A phenylalanine near the start of the target's chain offers its aromatic ring to a binder, in a mostly helical site that mixes nonpolar and charged side chains. The target is a DUF2623 family protein from Enterobacteriaceae, possibly just one domain of it, and the binder is a nanobody of 120 residues. Nothing here is measured: all structures and effects on binding are computed predictions.

Target sequence: MKNEFARGVMDGMKSQHPQEIAAFTDYRADYKRGFILGYCHQLERRYGEMALAAWKAGILTRRYGLDQALMREFFTDFRSERLVRSFNRGYQEAAALPAPGAAA

Starting nanobody: QVQLVESGGGLVQAGGSLRLSCAASGSTANIVYYGWYRQAPGKQREVVATSLVGLINKYADSVKGRFTISRDNDKNTVDLQMNNLKPEDTADYYCRALQLRSPTSLSSYWGQGTQVTVSS

Predicted structure:
């Protein structure tokens, strides 16, 4: 597949568990971004919780070594900051502390 | 590097239909996201429908079941089919695209808009 982003989205939508960042060292950033977004769509469908999915996207963005500002564009909504705040929180928590499940 | 031009707006009676089209031109490789947004007079711009590489389509609650987003990658267009239009749908409609220009660079583009007026 020549479109790494689309391949990532498809794989993420099917994934039962996100891959560790070390397993992605040979993958392109576009694949990783697509994977995060596909996986988060799966979480939204499964749990009906958009903020939880955005929070997890923030965690994975940091763990995959991806730029926060670039990925945040996919969660930006002019009418609400809820998803952006959840994304930013996940990103911050991945750097400083264990997964937010331990803090909640 | 990407220009977006919307078309298909106009005046239509309530219950009618319109099809908006957004044509992307220029360096259009790796556009991964299209969105239709609207802004009514005196209101903030809101998302109407989005398409992530044609695989994930999402809609605002107010338009679910009435509007359909579709992409044509061969023509570099994204369309919004609007059925059963209501006066509340009256707004300027804008196309947005996100392009992955490099592994570390994402560009965002907006069209200049097309006006939709739905008369009661």
């Amino acid at each position: 597949m020549k479109n790494e982003f689309a391949r990532g989205v498809m794989d993420g939508m099917k994934s039962q568990h996100p891959q560790e960042i070390a397993a992605f060292t040979d993958y392109r950033a576009d694949y990783k971004r697509g994977f995060i977004l596909g996986y988060c769509h799966q979480l939204e469908r499964r749990y009906g919780e958009m903020a939880l999915a955005a929070w997890k996207a923030g965690i994975l963005t940091r763990r995959y070594g991806l730029d926060q500002a670039l990925m945040r564009e996919f969660f930006t909504d002019f009418r609400s900051e809820r998803l952006v705040r959840s994304f930013n929180r996940g990103y911050q928590e991945a750097a400083a502390l264990p997964a937010p499940g331990a803090a909640a | 590097q990407v220009q977006l031009v919307e078309s298909g707006g106009g005046l239509v009676q309530a219950g009618g239909s319109l099809r908006l089209s957004c044509a992307a031109s220029g360096s259009t490789a790796n556009i991964v996201y299209y969105g239709w947004y609207r802004q009514a007079p005196g209101k903030q711009r809101e998302v109407v429908a989005t398409s992530l590489v044609g695989l994930i389509n999402k809609y605002a609650d107010s338009v679910k079941g009435r509007f359909t987003i579709s992409r044509d990658n061969d023509k570099n267009t994204v369309d919004l089919q609007m059925n059963n239009l209501k006066p509340e749908d009256t707004a300027d409609y804008y196309c947005r695209a996100l392009q992955l220009r490099s592994p570390t660079s994402l560009s965002s583009y907006w069209g200049q808009g097309t006006q939709v007026t739905v008369s009661s």

Numbering runs sequentially along each chain and follows no antibody scheme. Every swap is made in the nanobody and judged against the baseline, the best design so far. The phenylalanine is the target's F5.

## Trial 1: I56Q

Is I56Q, in CDR2, a neutral swap? No, it is predicted to weaken binding. Isoleucine rests against the target's V9, M13 and H41, whereas glutamine finds no lasting partner. The binder's L55 moves over to M13 and H41, but a polar amide seems a poor cover for this largely nonpolar patch.

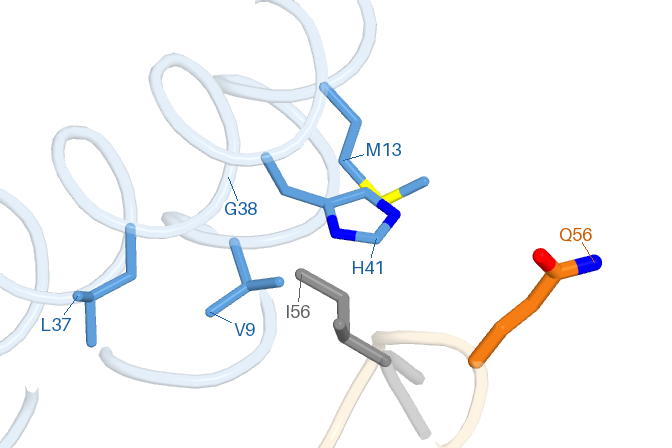
I56Q near the target's V9, M13 and H41, with the old side chain gray, the new one orange and target residues blue. Dashes in these pictures mark polar contacts in a single prediction; only those that persist from model to model count as bonds in the text.

## Trial 2: L52M and L100T

How does L52M in CDR2, with L100T in CDR3, stack up against the baseline? Far behind in predicted binding. Both leucines touch the target's F5, with L52 also reaching L37 and F74, and L100 reaching L70. The variant cannot be placed reliably, and neither swap can be blamed alone.

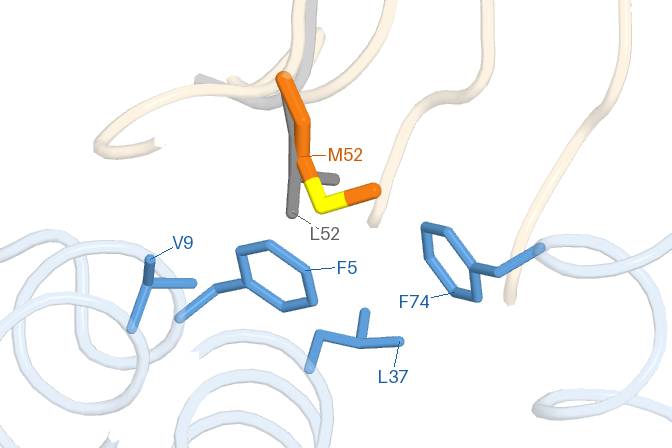
L52M beside the target's F5, V9, L37 and F74.

## Trial 3: L106Y

Does L106Y, in CDR3, make a better binder? No, it is predicted to make a poorer one. Leucine lies against the target's L70, E73 and F74, while tyrosine keeps only E73, to which it hydrogen-bonds. The new bond apparently does not repay the lost nonpolar packing.

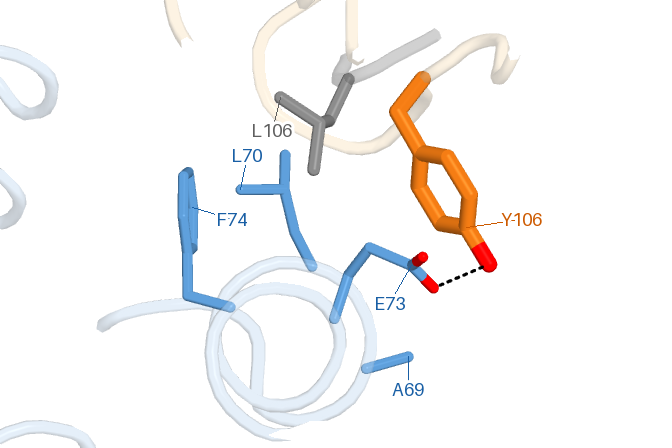
L106Y with the target's L70, E73 and F74.

## Trial 4: L100I and P103V

Are the CDR3 swaps L100I and P103V neutral together? Yes, predicted binding is about the same. Isoleucine stays on the target's F5 and trades L70 for D30. Valine keeps proline's hydrogen bond to the target's R33, plausibly because the backbone makes it. The baseline stands.

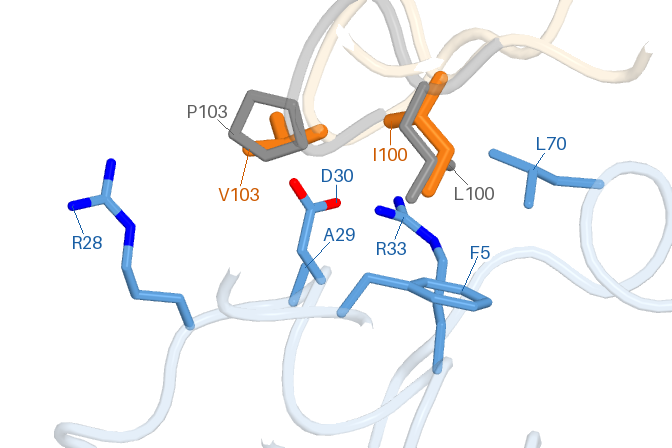
L100I and P103V near the target's F5, D30, R33 and L70.

## Trial 5: R96K

Where does R96K, in CDR3, stand against the baseline? Roughly level in predicted binding. Arginine forms a salt bridge with the target's E73, which the shorter lysine only grazes. That bridge seems to contribute little, and the swap is not kept.

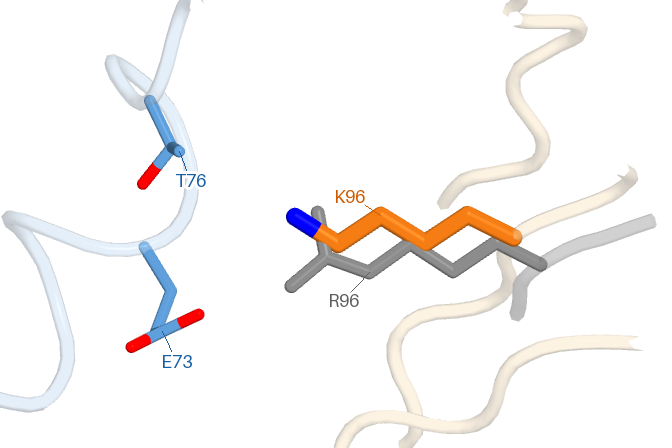
R96K near the target's E73 and T76.

## Trial 6: L100G

Is the L100G version the better binder? No, it is predicted to be far poorer. Glycine gives up leucine's contacts with the target's F5 and L70, and the nanobody shifts until this position just brushes M10. Losing the side chain probably removes an anchor, and it may also loosen CDR3.

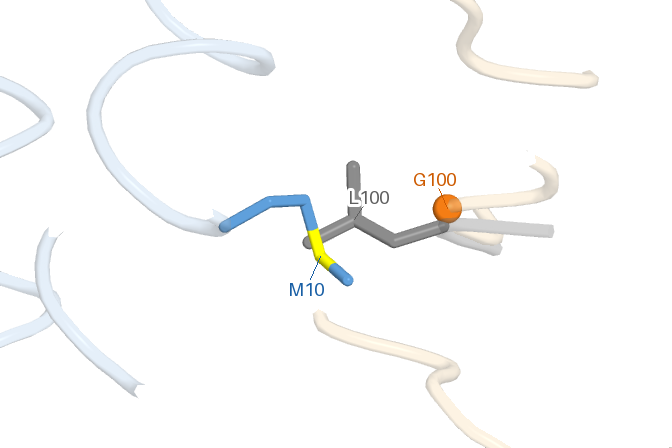
L100G near the target's M10, with the old binder laid onto the new pose.

## Trial 7: I56N and L100R

Do I56N and L100R leave binding unchanged? No, the predicted loss is large. A polar group replaces the isoleucine on the target's V9 and M13, and a charge replaces the leucine on F5 and L70. Either could disrupt packing, but no trustworthy pose emerges to show how.

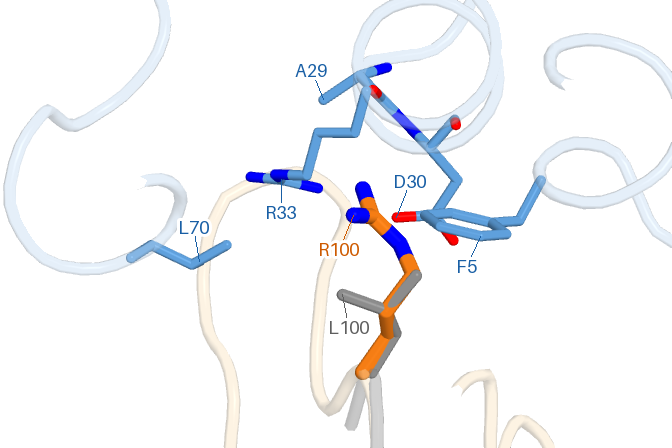
L100R near the target's F5, R33 and L70, with the variant laid onto the earlier design's pose.

## Trial 8: I56L and L106I

How does I56L with L106I compare with the baseline? It falls behind in predicted binding. Position 56 still touches the target's V9, M13 and H41, and position 106 still touches L70, E73 and F74. The contacts do not explain the loss, though altered branching at either position might spoil the fit.

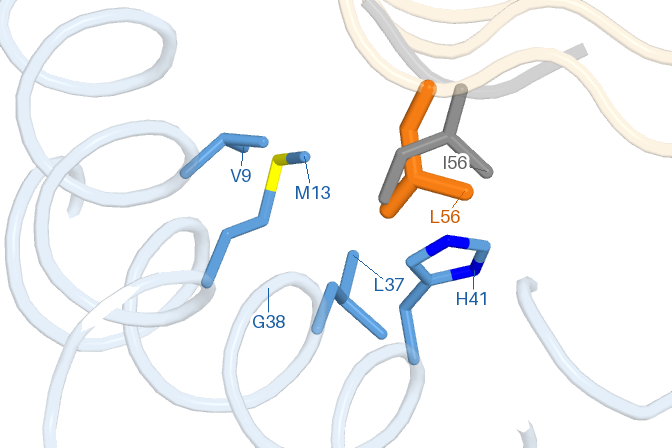
I56L against the target's V9, M13 and H41.

## Trial 9: L52I and L100Q

Do L52I and L100Q make a better binder? No, it is predicted to be on par, so neither is kept. Isoleucine holds the target's F5 and L37 but loses F74. Glutamine leaves L70, stays on F5 and hydrogen-bonds to the target's R33. Position 100 can evidently accept a polar tip, perhaps because the rest of the side chain still covers the ring.

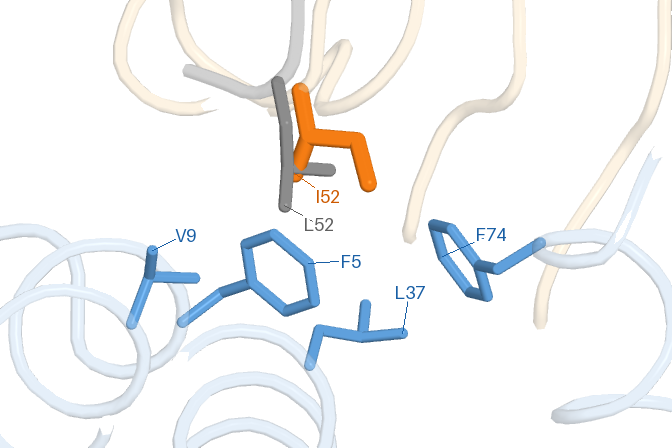
L52I beside the target's F5, L37 and F74.

## Trial 10: L100I and S105K

Is L100I with S105K, both in CDR3, a neutral change? No, it is predicted to help, and both swaps enter the baseline. Isoleucine keeps the target's F5 and drops L70, which lysine, like serine before it, hardly reaches. Elsewhere, the binder's K58 gains contact with the target's H41, and the binder's T104 with D67. A small resettling may explain the gain, but neither swap can claim it alone.

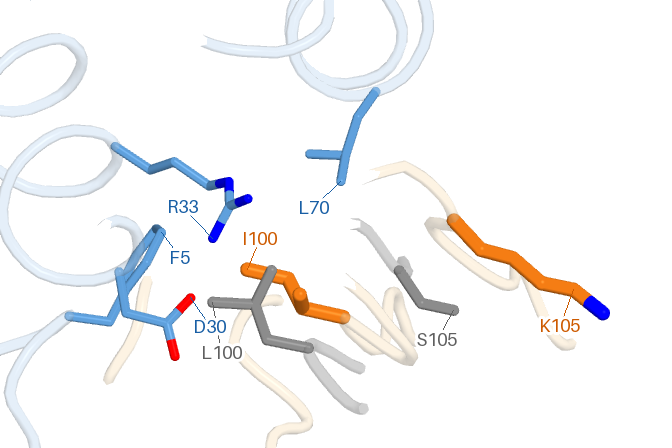
L100I and S105K near the target's F5, D30, R33 and L70.

## Trial 11: L55I and L106Y

How does L55I in CDR2, together with L106Y, fare against the new baseline? Its predicted binding is weaker. Isoleucine retains leucine's contacts with the target's A6, V9 and M10. Tyrosine hydrogen-bonds to E73 and keeps L70 but loses F74, which makes it the likelier cause.

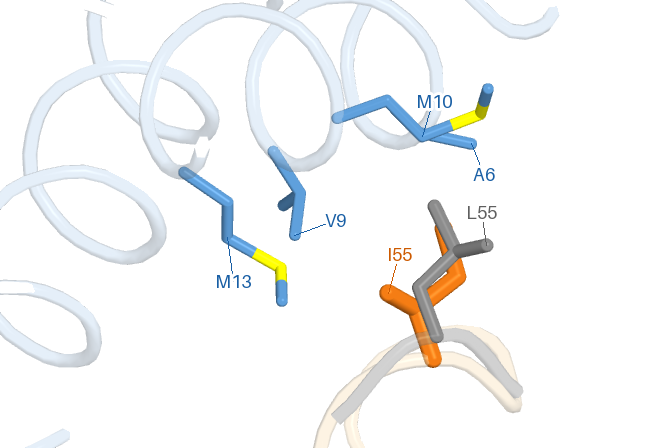
L55I against the target's A6, V9 and M10.

## Trial 12: L106Y

Does L106Y alone improve this baseline? No, it is again predicted to bind less well. Tyrosine once more bonds to the target's E73 and gives up F74, so L55I is not needed for a loss. Every tyrosine variant at 106 loses F74, suggesting that leucine's fit there matters more than the hydrogen bond.

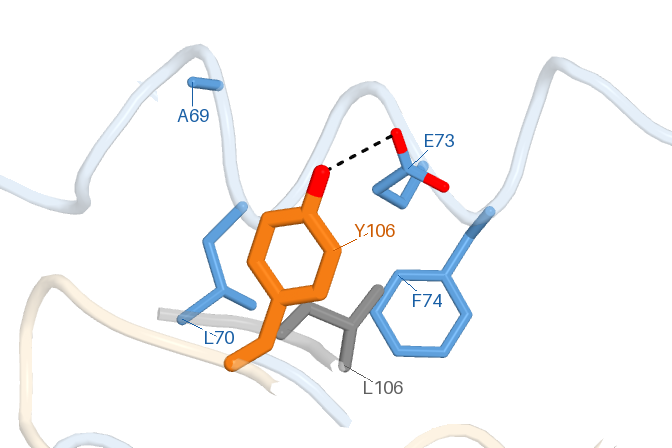
L106Y with the target's L70, E73 and F74.

## Trial 13: I56Y and R96K

Are I56Y and R96K neutral as a pair? No, they are predicted to be very damaging. Tyrosine keeps the target's M13 and H41 but leaves V9 for the target's R45, while the binder's V32 loses F74 and its L52 loses L37. Lysine forms a salt bridge with E73, which arginine scarcely touches in this baseline. Since R96K alone changes little in trial 5, the bulky ring is the main suspect.

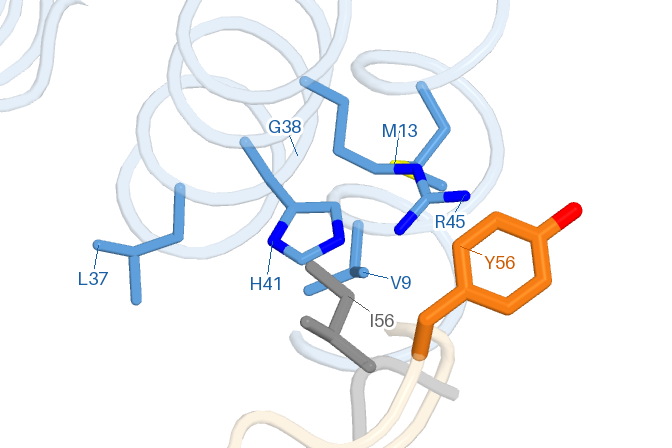
I56Y among the target's V9, M13, H41 and R45.

## Trial 14: V53W and P103L

Where does V53W in CDR2, with P103L, land against the baseline? Far behind in predicted binding. Valine sits on the target's F5 and A6, and proline's backbone bonds to the target's R33. Tryptophan may be too large for valine's place, but with two swaps and no dependable pose, that remains a guess.

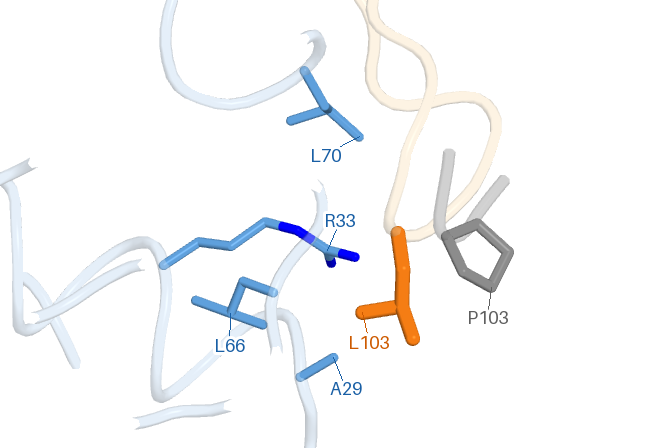
P103L near the target's R33, L66 and L70, with the variant laid onto the earlier design's pose.

## Trial 15: V32T and L52N

Does V32T in CDR1, with L52N, give a better binder? No, a much poorer one is predicted, with no reliable pose. Valine touches the target's F5 and F74, and leucine touches F5, V9 and L37. Both swaps bring polar groups to this oily cluster, where shedding water would probably be costly.

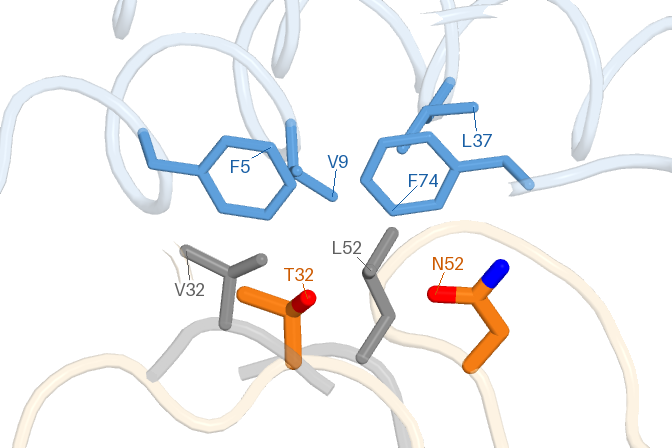
L52N and V32T near the target's F5, V9, L37 and F74.

## Trial 16: S108Y

Is S108Y, in CDR3, neutral? No, predicted binding drops sharply. Serine has no lasting contact with the target, yet the tyrosine variant cannot be placed with confidence. The contacts offer no explanation.

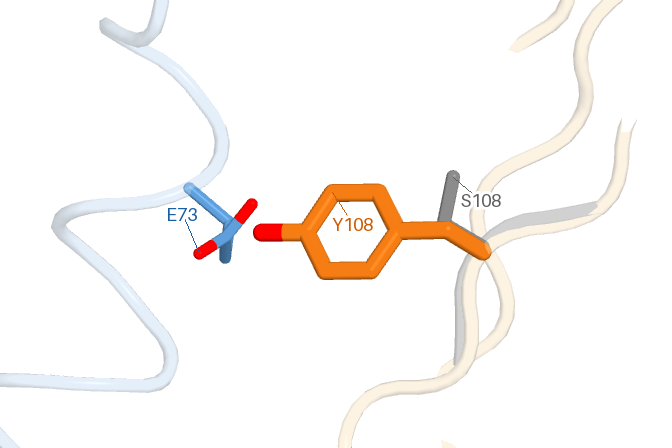
S108Y near the target's E73, with the variant laid onto the earlier design's pose.

## Trial 17: T28I

How does T28I, in CDR1, measure up to the baseline? Roughly level in predicted binding, and it is not kept. Neither side chain holds on to the target. Elsewhere, the binder's Y33, Y37 and V47 gain contacts with the target's D77 while contacts with F78 and H41 fade, with no evident net benefit.

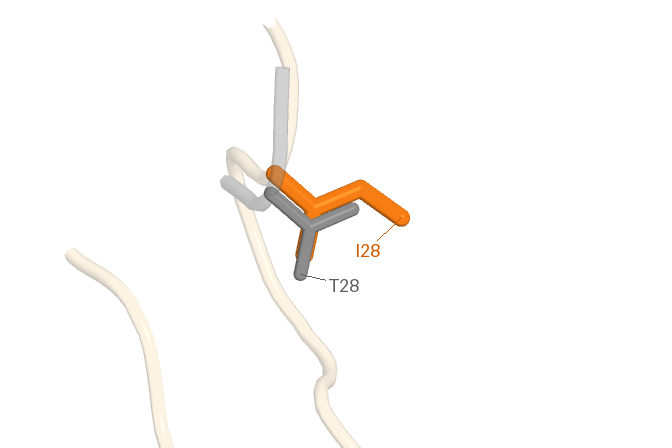
T28I, with no target residue close enough to be drawn.

## Trial 18: Y33R

Is the nanobody with Y33R, in CDR1, the better binder? Yes, it is predicted to be, and the swap joins the baseline. Tyrosine has no steady partner, whereas arginine forms a salt bridge with the target's loop residue D77. The binder's framework residues Y37 and V47 also engage D77, as its Y37 and W110 leave F78. Similar shifts bring no gain in trial 17, so the charge pair is the likely source.

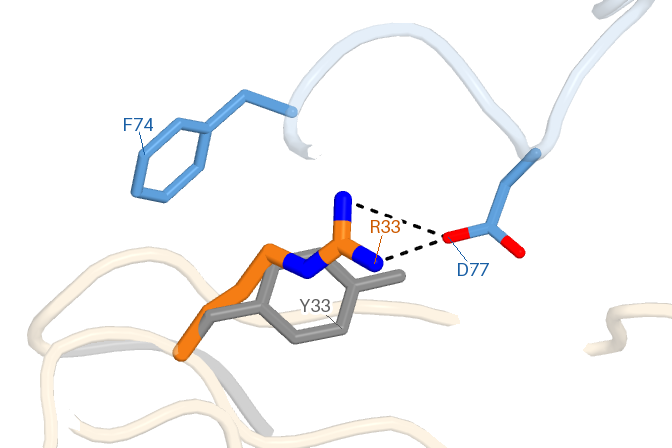
Y33R with the target's F74 and D77.

## Trial 19: S108Y

Is S108Y neutral on a baseline that carries Y33R? Yes, this time predicted binding is about the same. Unlike serine, tyrosine hydrogen-bonds to the target's E73, but the binder's L106 loses F74 and its P103 loses the bond to the target's R33. The swap is not kept, and the contrast with trial 16 suggests that its effect depends on the rest of the design.

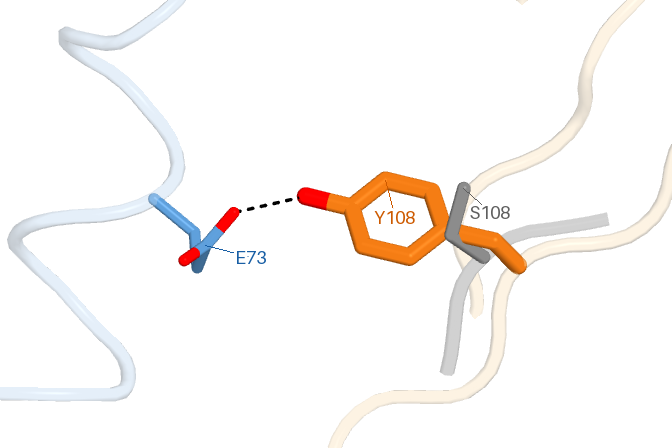
S108Y beside the target's E73.

## The final design

The best design carries Y33R, L100I and S105K. It is predicted to bind far better than the start, with a confidently modelled interface.

Final nanobody: QVQLVESGGGLVQAGGSLRLSCAASGSTANIVRYGWYRQAPGKQREVVATSLVGLINKYADSVKGRFTISRDNDKNTVDLQMNNLKPEDTADYYCRALQIRSPTKLSSYWGQGTQVTVSS

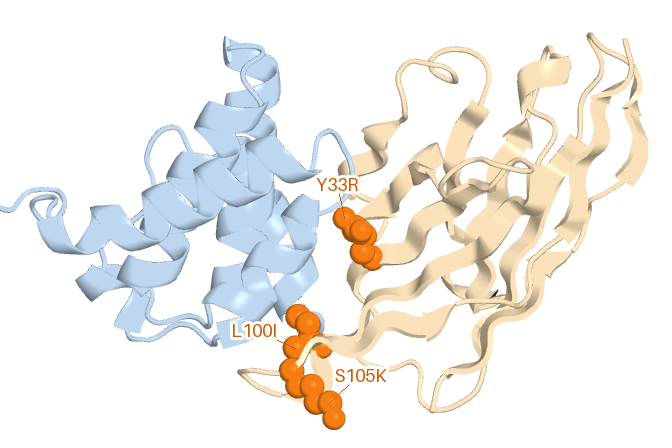
The final complex, with the target pale blue, the binder pale orange and the side chains that differ from the start as orange spheres.

The predictions favor a nonpolar core around the target's F5 and F74, supplied by the binder's V32, L52, V53, L98, I100 and L106. Position 100 needs a side chain that covers F5, as leucine, isoleucine and glutamine do. Leucine is the favored choice at 106, and isoleucine at 56, where it joins L55 in covering the target's V9, M10 and M13.

Around this core, the predictions favor complementary charges, most clearly arginine at binder position 33 facing the target's D77. In the final model the binder's R96 also pairs with D77, its K58 with the target's E44, and its D61 with the target's R79.

They disfavor glycine at 100, glutamine at 56 and tyrosine at 106. Paired swaps also argue, less directly, against large rings at 53 or 56 and polar side chains at 32 or 52. On this target, a new hydrogen bond is not expected to make up for lost packing on the core.